Researcher: The target is a bacterial ribbon-helix-helix domain-containing protein, with this sequence: MCHIFAGQNPENYAFETRSIRLMGHTTSIRLESKFWEVLEKISASQNLTMAKFVSQLYEEALDIHGEITNFASLLRCCCINFLEPEFNHSQLVEESGARSSGFAASA

The starting design is a 92-residue minibinder: SEEKKARVEKMVKRTEELFKGDPAHGAIIAIEITELFGELEMAIERTKKLIRLLEEGRTKMPPEEAKLKMAQAKQHLKELEAELAEEEAANQ

The predicted pose of the binder on its target:
């Protein structure tokens, strides 16, 4: 039995909220459970804890763009892009815009 | 920009595959991705797809939530189309 989202529950893509310290502040981040799983894999591939990888990504995004309007979206993109042969989170952050309509977040 | 557009399209297609069990949710994330990268035409296409999926009941959302999301998507589509028209006019 092969499930892309083996950890999915009946609510399909159940959200998990985790608290991560970003720039000295505890921030609650809500993502689908599958994306937390992928973030663990990305972090391990870079010899980092998930919390450290996430905080470094946040700081890099701030350094490049001066602000972050939808960090959860950036994390989802990072997870989705991880399956590419040429994964590069720094390039993804640099190429992303700061645009956020709030549409998906208000769902 | 053609290279960026191609990468965004790959991410959208991967998202749709990962969420094929809940196509409306996959479309919502795809809209988020396309907007994050400023790909307005793709965002419009995925917003239209979301509306069609919701009209067809292809969602795990409760009916009242789906009705609200569909109204939000229709309004969002109008906003995206207006933004694209403004960009196209500015580039003429």
């Amino acid at each position: 039995m092969c499930h892309i989202f083996a950890g999915q529950n009946p609510e399909n893509y159940a959200f998990e909220t985790r608290s991560i310290r970003l720039m000295g502040h505890t921030t609650s981040i809500r993502l689908e459970s599958k994306f937390w799983e992928v973030l663990e894999k990305i972090s391990a591939s870079q010899n980092l804890t998930m919390a450290k990888f996430v905080s470094q990504l946040y700081e890099e995004a701030l350094d490049i763009h001066g602000e972050i309007t939808n960090f959860a979206s950036l994390l989802r993109c990072c997870c989705i892009n991880f399956l590419e042969p040429e994964f590069n989170h720094s390039q993804l952050v640099e190429e992303s815009g700061a645009r956020s309509s709030g549409f998906a977040a208000s769902a | 920009s053609e290279e960026k557009k191609a990468r965004v399209e790959k991410m959208v297609k991967r998202t749709e595959e990962l969420f094929k069990g809940d196509p409306a949710h996959g479309a919502i994330i795809a809209i988020e991705i396309t907007e994050l990268f400023g790909e307005l035409e793709m965002a419009i296409e995925r917003t239209k797809k979301l509306i069609r999926l919701l009209e067809e009941g292809r969602t795990k959302m409760p009916p009242e939530e789906a009705k609200l999301k569909m109204a939000q998507a229709k309004q969002h589509l109008k906003e995206l189309e207006a933004e694209l028209a403004e960009e196209e006019a500015a580039n003429q």

How does it sit on the target?

Modeller: The structures are modelled, so every effect on binding is a prediction rather than a measurement. Binder helix 1 lies against target Y13, F35, I80 and L92. Helix 2 runs past target S73, R76 and C77, and joins helices 3 and 4 around target F103.

Researcher: What does K4R do? That helix 1 lysine only grazes target E95.

Modeller: It is predicted to be strongly beneficial, and this candidate becomes the parent sequence. R4 forms a salt bridge with E95, probably helped by arginine's reach and broad charged tip. Binder R7 and M11 also gain contact with target F87.

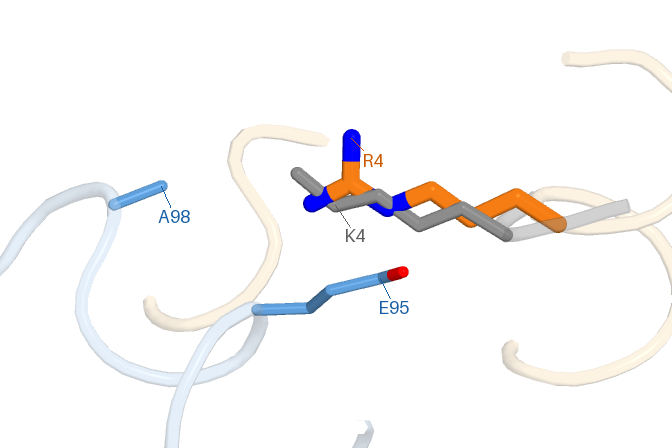
K4R beside target E95 and A98, with the old side chain gray, the new one orange and target residues blue. Each close-up shows one of several predicted models, with close polar atoms joined by dashes; the text follows the consensus of the predictions, so the two can differ.

Researcher: And E35D, in helix 2, where the glutamate hydrogen-bonds to target S101?

Modeller: That candidate is far less likely to bind, by the model, and has no reliable placement. Aspartate keeps the charge but is one carbon shorter, so reach may matter here.

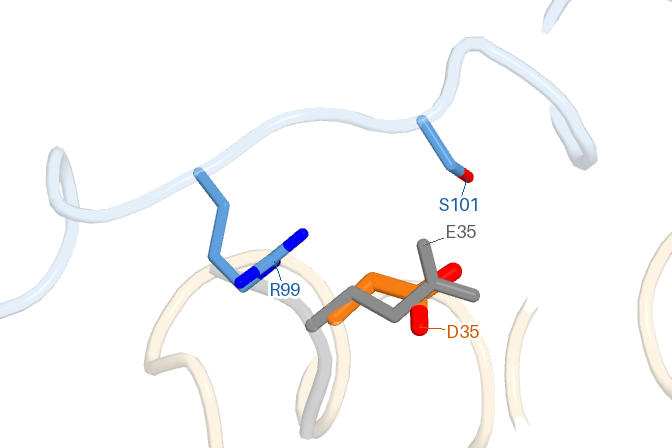
E35D overlaid on the earlier pose, with target R99 and S101.

Researcher: Binder I31, also in helix 2, rests against target F103. What about I31L?

Modeller: It is predicted to be very harmful. Leucine makes no consistent target contact, and binder R7 and M11 lose target F87. Since the size is unchanged, isoleucine's branching probably fits better.

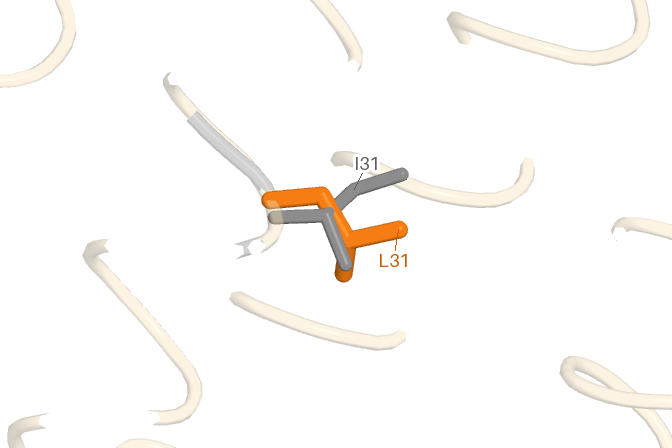
I31L, with the old binder overlaid on the new pose and no target residue near enough to draw.

Researcher: How does F19Y fare? This helix 1 ring meets target Y13, E32 and F35.

Modeller: It is far inferior by the score, and the binder's position becomes uncertain. The added hydroxyl may lack room or a hydrogen-bonding partner in this largely aromatic patch.

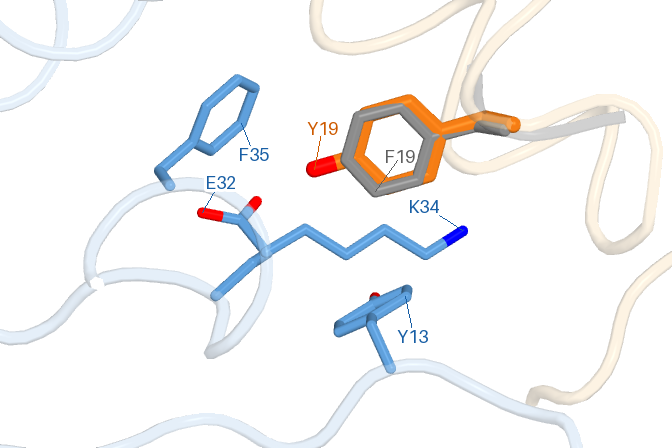
F19Y overlaid on the earlier pose, with target Y13, E32, K34 and F35.

Researcher: In helix 4, binder E65 just brushes target A107. What follows from E65D?

Modeller: The substitution is predicted to be strongly deleterious, leaving no dependable pose. So faint a contact doesn't explain that, though aspartate is generally less suited to helices.

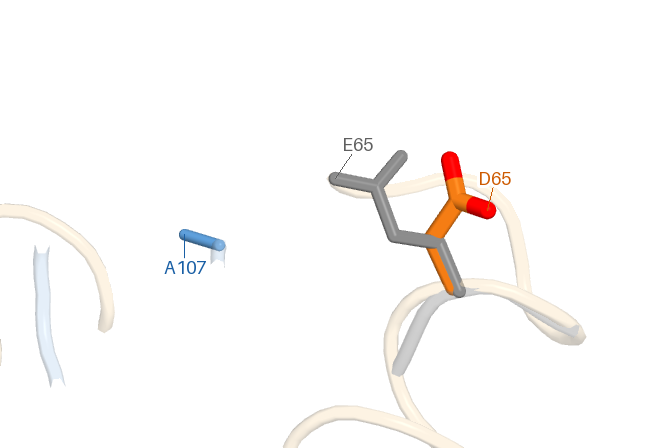
E65D overlaid on the earlier pose, with target A107.

Researcher: What about M11E? The helix 1 methionine lies among target C77, I80, N81, E86 and F87.

Modeller: By the model, binding is much less likely, and no clear arrangement emerges. Burying a negative charge among hydrophobic side chains, close to target E86, is probably costly.

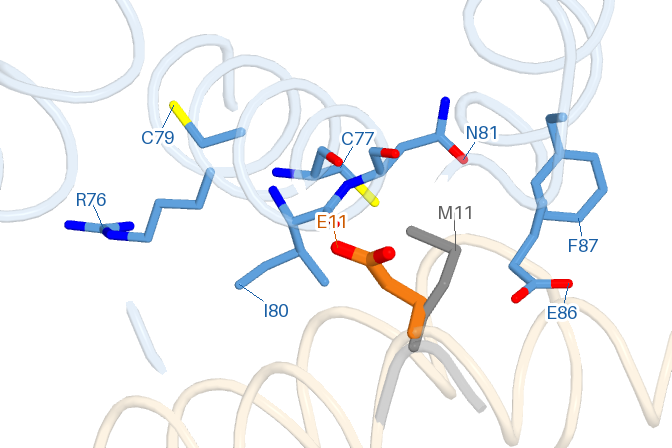
M11E overlaid on the earlier pose, with target residues including C77, I80, E86 and F87.

Researcher: Binder E83, in helix 4, forms a salt bridge with target R99. How does E83W compare?

Modeller: It is inferior by the score. Tryptophan only skims R99, and a new hydrogen bond from binder E35 to the target S101 backbone apparently cannot replace the charge pair.

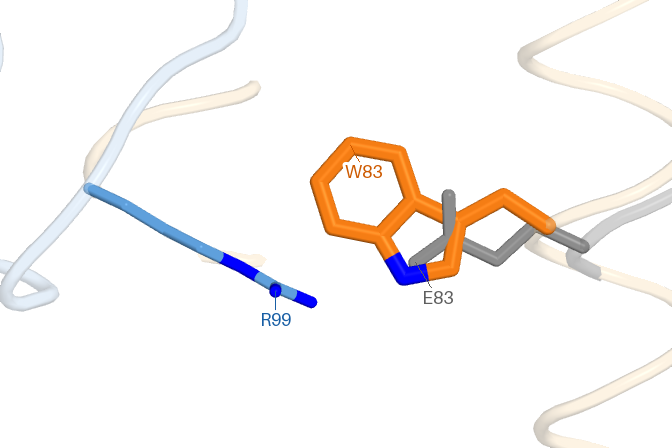
E83W beside target R99.

Researcher: And L50V, where the helix 3 leucine touches target F103?

Modeller: That is predicted to be neutral, and the parent sequence stays. Valine has no lasting target contact, suggesting that this particular contact with F103 is dispensable.

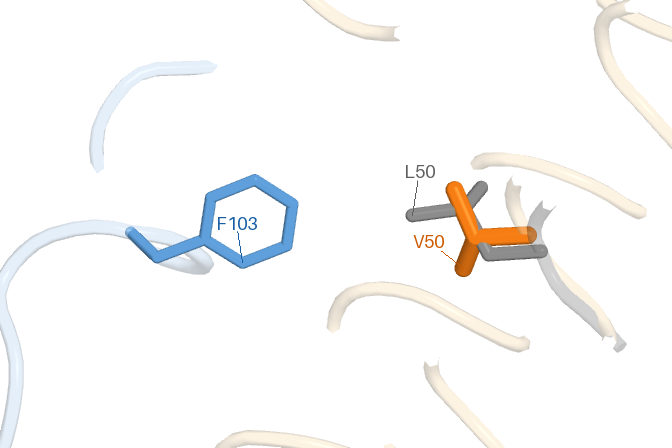
L50V near target F103.

Researcher: Binder I33, in helix 2, sits against target C77. What happens with I33F?

Modeller: It is predicted to be harmful. The ring reaches target R76, C77 and I80, but binder R7 and M11 lose target F87. Extra bulk here may shift helix 1, trading one set of contacts for another.

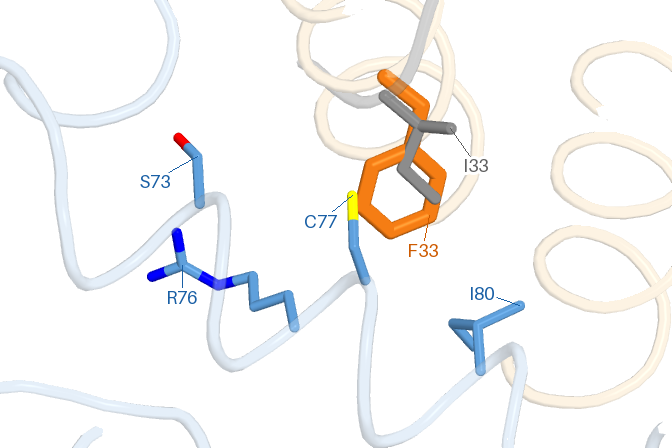
I33F with target S73, R76, C77 and I80.

Researcher: What of D22V? This aspartate, in the loop after helix 1, leans on target Y13.

Modeller: The candidate is far inferior by the score and cannot be placed with confidence. Branched, nonpolar valine may disfavor the turn between the first two helices.

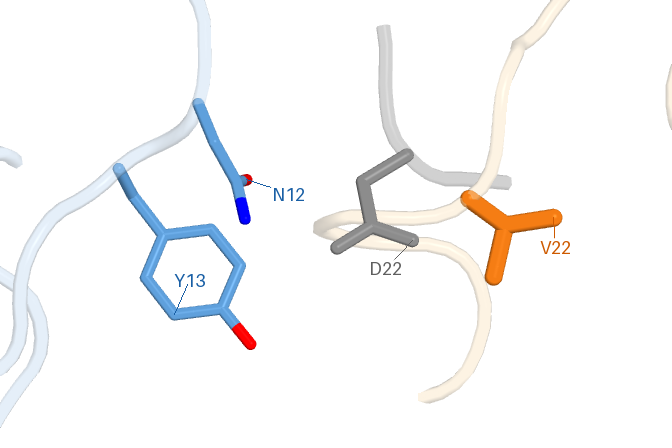
D22V overlaid on the earlier pose, with target N12 and Y13.

Researcher: Back at binder L50, against target F103, what does L50K do?

Modeller: It is predicted to be highly deleterious, with no trustworthy pose. Valine is tolerated without that contact, so the likely problem is a charge in hydrophobic surroundings.

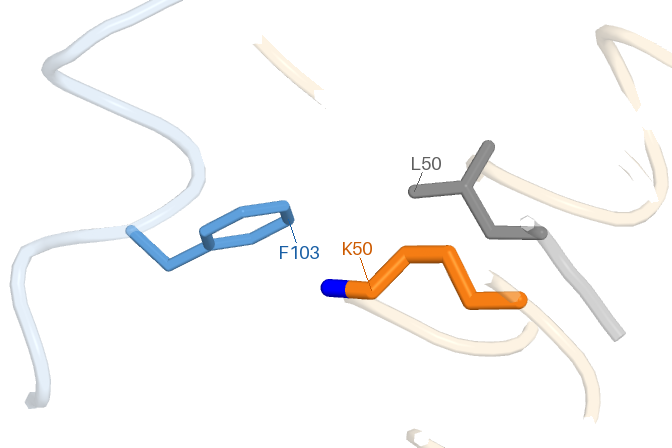
L50K overlaid on the earlier pose, with target F103.

Researcher: Binder L36, in helix 2, touches target S73 and S96 and shares a backbone hydrogen bond with target A98. What about L36F?

Modeller: It is predicted to be helpful, and the parent sequence becomes K4R+L36F. The ring keeps both serines and adds target L74, C77, L92 and E95, apparently filling a partly hydrophobic pocket more fully. Binder V8 also picks up target F87.

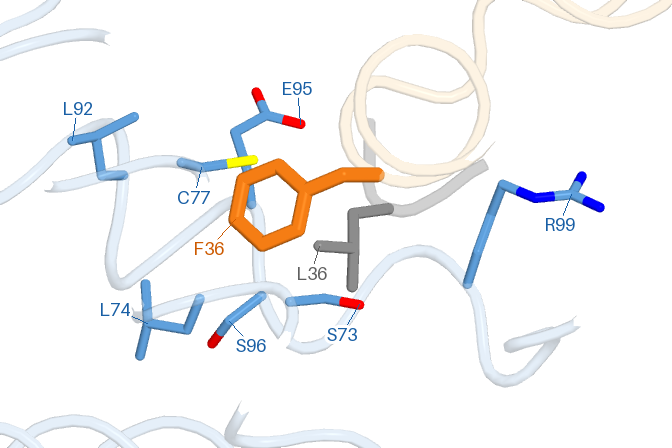
L36F among target residues including S73, L74, C77, L92, E95 and S96.

Researcher: And H76D? That helix 4 histidine lies against target F103.

Modeller: This candidate is much less likely to bind, by the model. Aspartate holds no stable target contact, and binder V8 loses target F87. A short, charged group is probably a poor substitute for a ring beside F103.

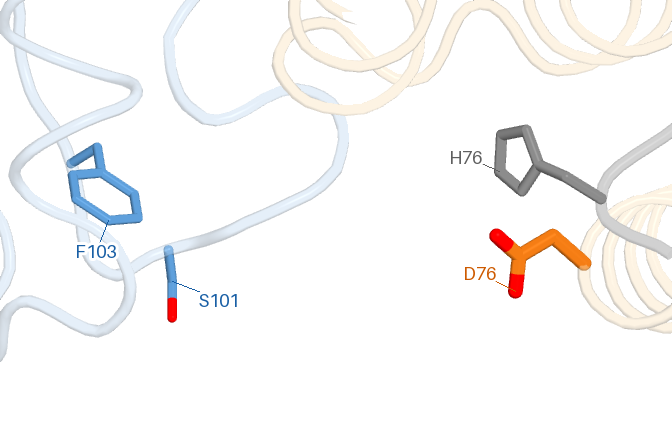
H76D near target S101 and F103.

Researcher: Binder M61 is in a loop, without persistent target contact. How does M61S come out?

Modeller: It is predicted to be harmless, but isn't carried forward. Serine doesn't engage the target steadily either, which may be why the exchange matters little.

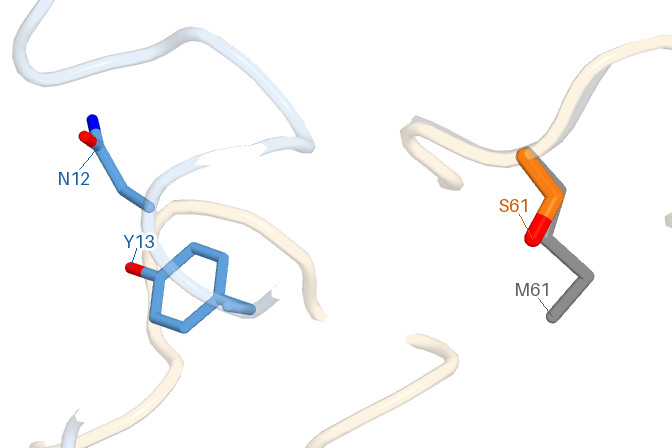
M61S with target N12 and Y13.

Researcher: In helix 2, binder E32 hydrogen-bonds to target S73, pairs with target R76 and touches target A104. What does E32F do?

Modeller: It is predicted to be severely harmful, and the complex has no settled geometry. Phenylalanine can supply neither the hydrogen bond nor the salt bridge, and may crowd this polar site.

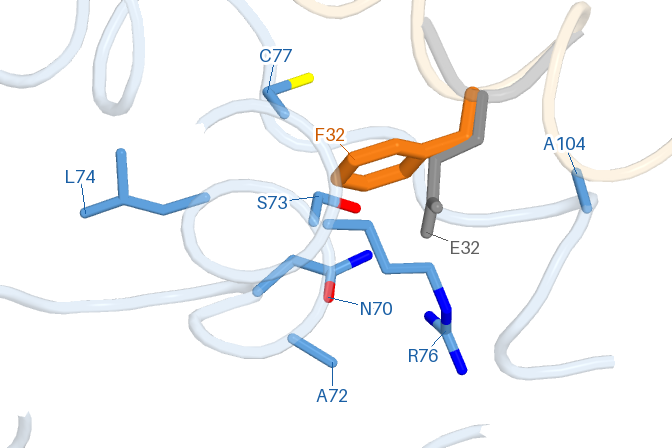
E32F overlaid on the earlier pose, with target residues including N70, S73, R76 and A104.

Researcher: What about K10Y, where the helix 1 lysine contacts target E86?

Modeller: By the score, it is far inferior. Tyrosine rests on target E84 instead, while binder R7 leaves E86 and replaces binder R4 as the partner of target E95. Removing a positive charge beside this acidic loop may upset the wider network.

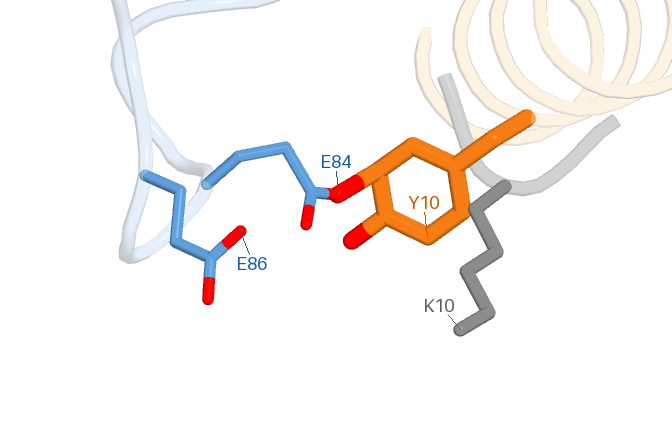
K10Y beside target E84 and E86.

Researcher: Binder A73, in helix 4, also meets target F103. And A73S?

Modeller: That is predicted to be neutral, so alanine stays. Serine makes only glancing contact with F103, but seems small enough to be accommodated.

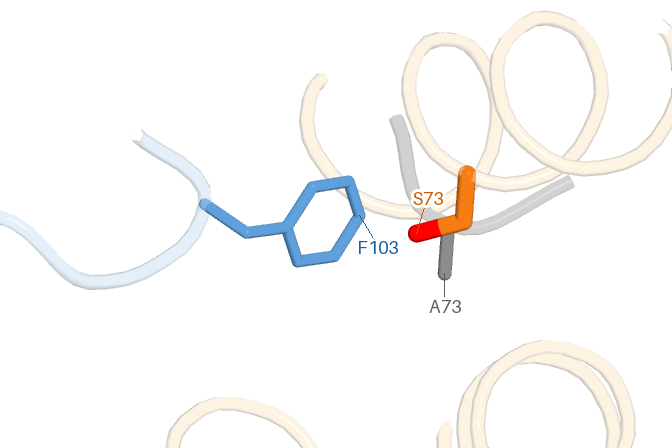
A73S beside target F103.

Researcher: Binder R14, in helix 1, contacts target L83 and forms a salt bridge with target E84. How does R14K fare?

Modeller: It is superior by the score and joins the parent sequence. Lysine touches both residues without the salt bridge, and the binder's G21 backbone gains a hydrogen bond to target Y13. The local contacts don't explain the gain, though a subtle reseating might.

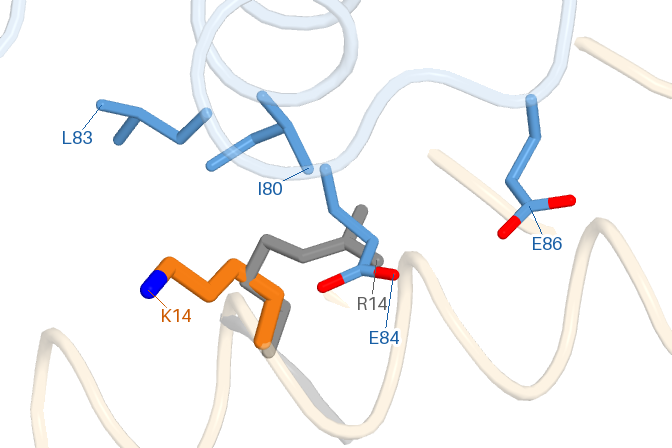
R14K with target I80, L83, E84 and E86.

Researcher: What about F36R? The binder's ring there contacts target S73, L74, C77, L92, E95 and S96.

Modeller: It is predicted to be strongly deleterious. Arginine hydrogen-bonds to the target N70 backbone but gives up C77, L92 and E95, and binder R4 loses its salt bridge. Alongside leucine and phenylalanine, this suggests the pocket prefers nonpolar bulk.

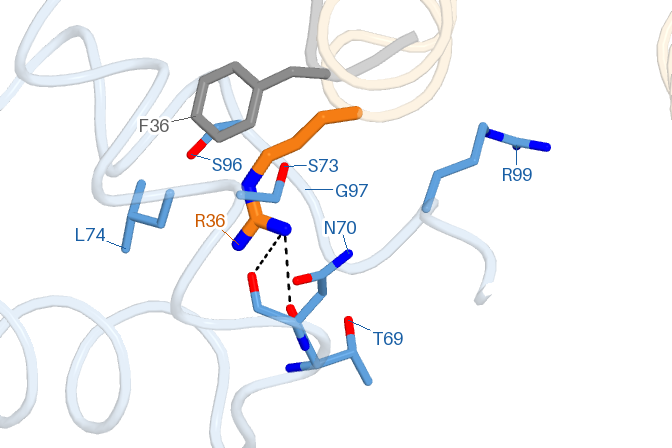
F36R with target residues including N70, S73, L74 and S96.

Researcher: Which design comes out best overall?

Modeller: K4R+R14K+L36F, which is far superior to the start by the score and has a confidently predicted interface: SEERKARVEKMVKKTEELFKGDPAHGAIIAIEITEFFGELEMAIERTKKLIRLLEEGRTKMPPEEAKLKMAQAKQHLKELEAELAEEEAANQ

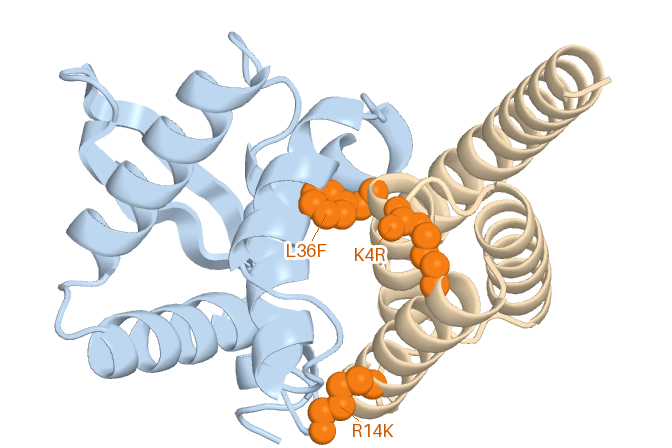
The final complex, with the target pale blue, the binder pale orange and the K4R+R14K+L36F side chains as orange spheres.

Researcher: So what does this target want from a binder?

Modeller: The predictions favor closely fitted nonpolar side chains on helices 1 and 2: phenylalanine at 36 against target L74, C77 and L92, methionine at 11 against target I80 and F87, phenylalanine at 19 by target Y13 and F35, and isoleucine at 33. Around target F103, they favor binder I31 and H76, with a nonpolar residue at 50 and a small one tolerated at 73.

Among charged positions, they favor binder R4 facing target E95, and lysines at 10 and 14 by the target's acidic loop. They also favor glutamates at 32, facing target S73 and R76, and at 35 and 83, facing the target's R99 and S101 region.

They disfavor charges at binder positions 11, 36 and 50, aspartate at 76, and aromatic rings at 10, 32, 33 and 83. Binder D22 and E65 look best left alone. Even conservative substitutions such as E35D, I31L and F19Y carry large predicted costs, so length and shape appear to matter alongside chemical class.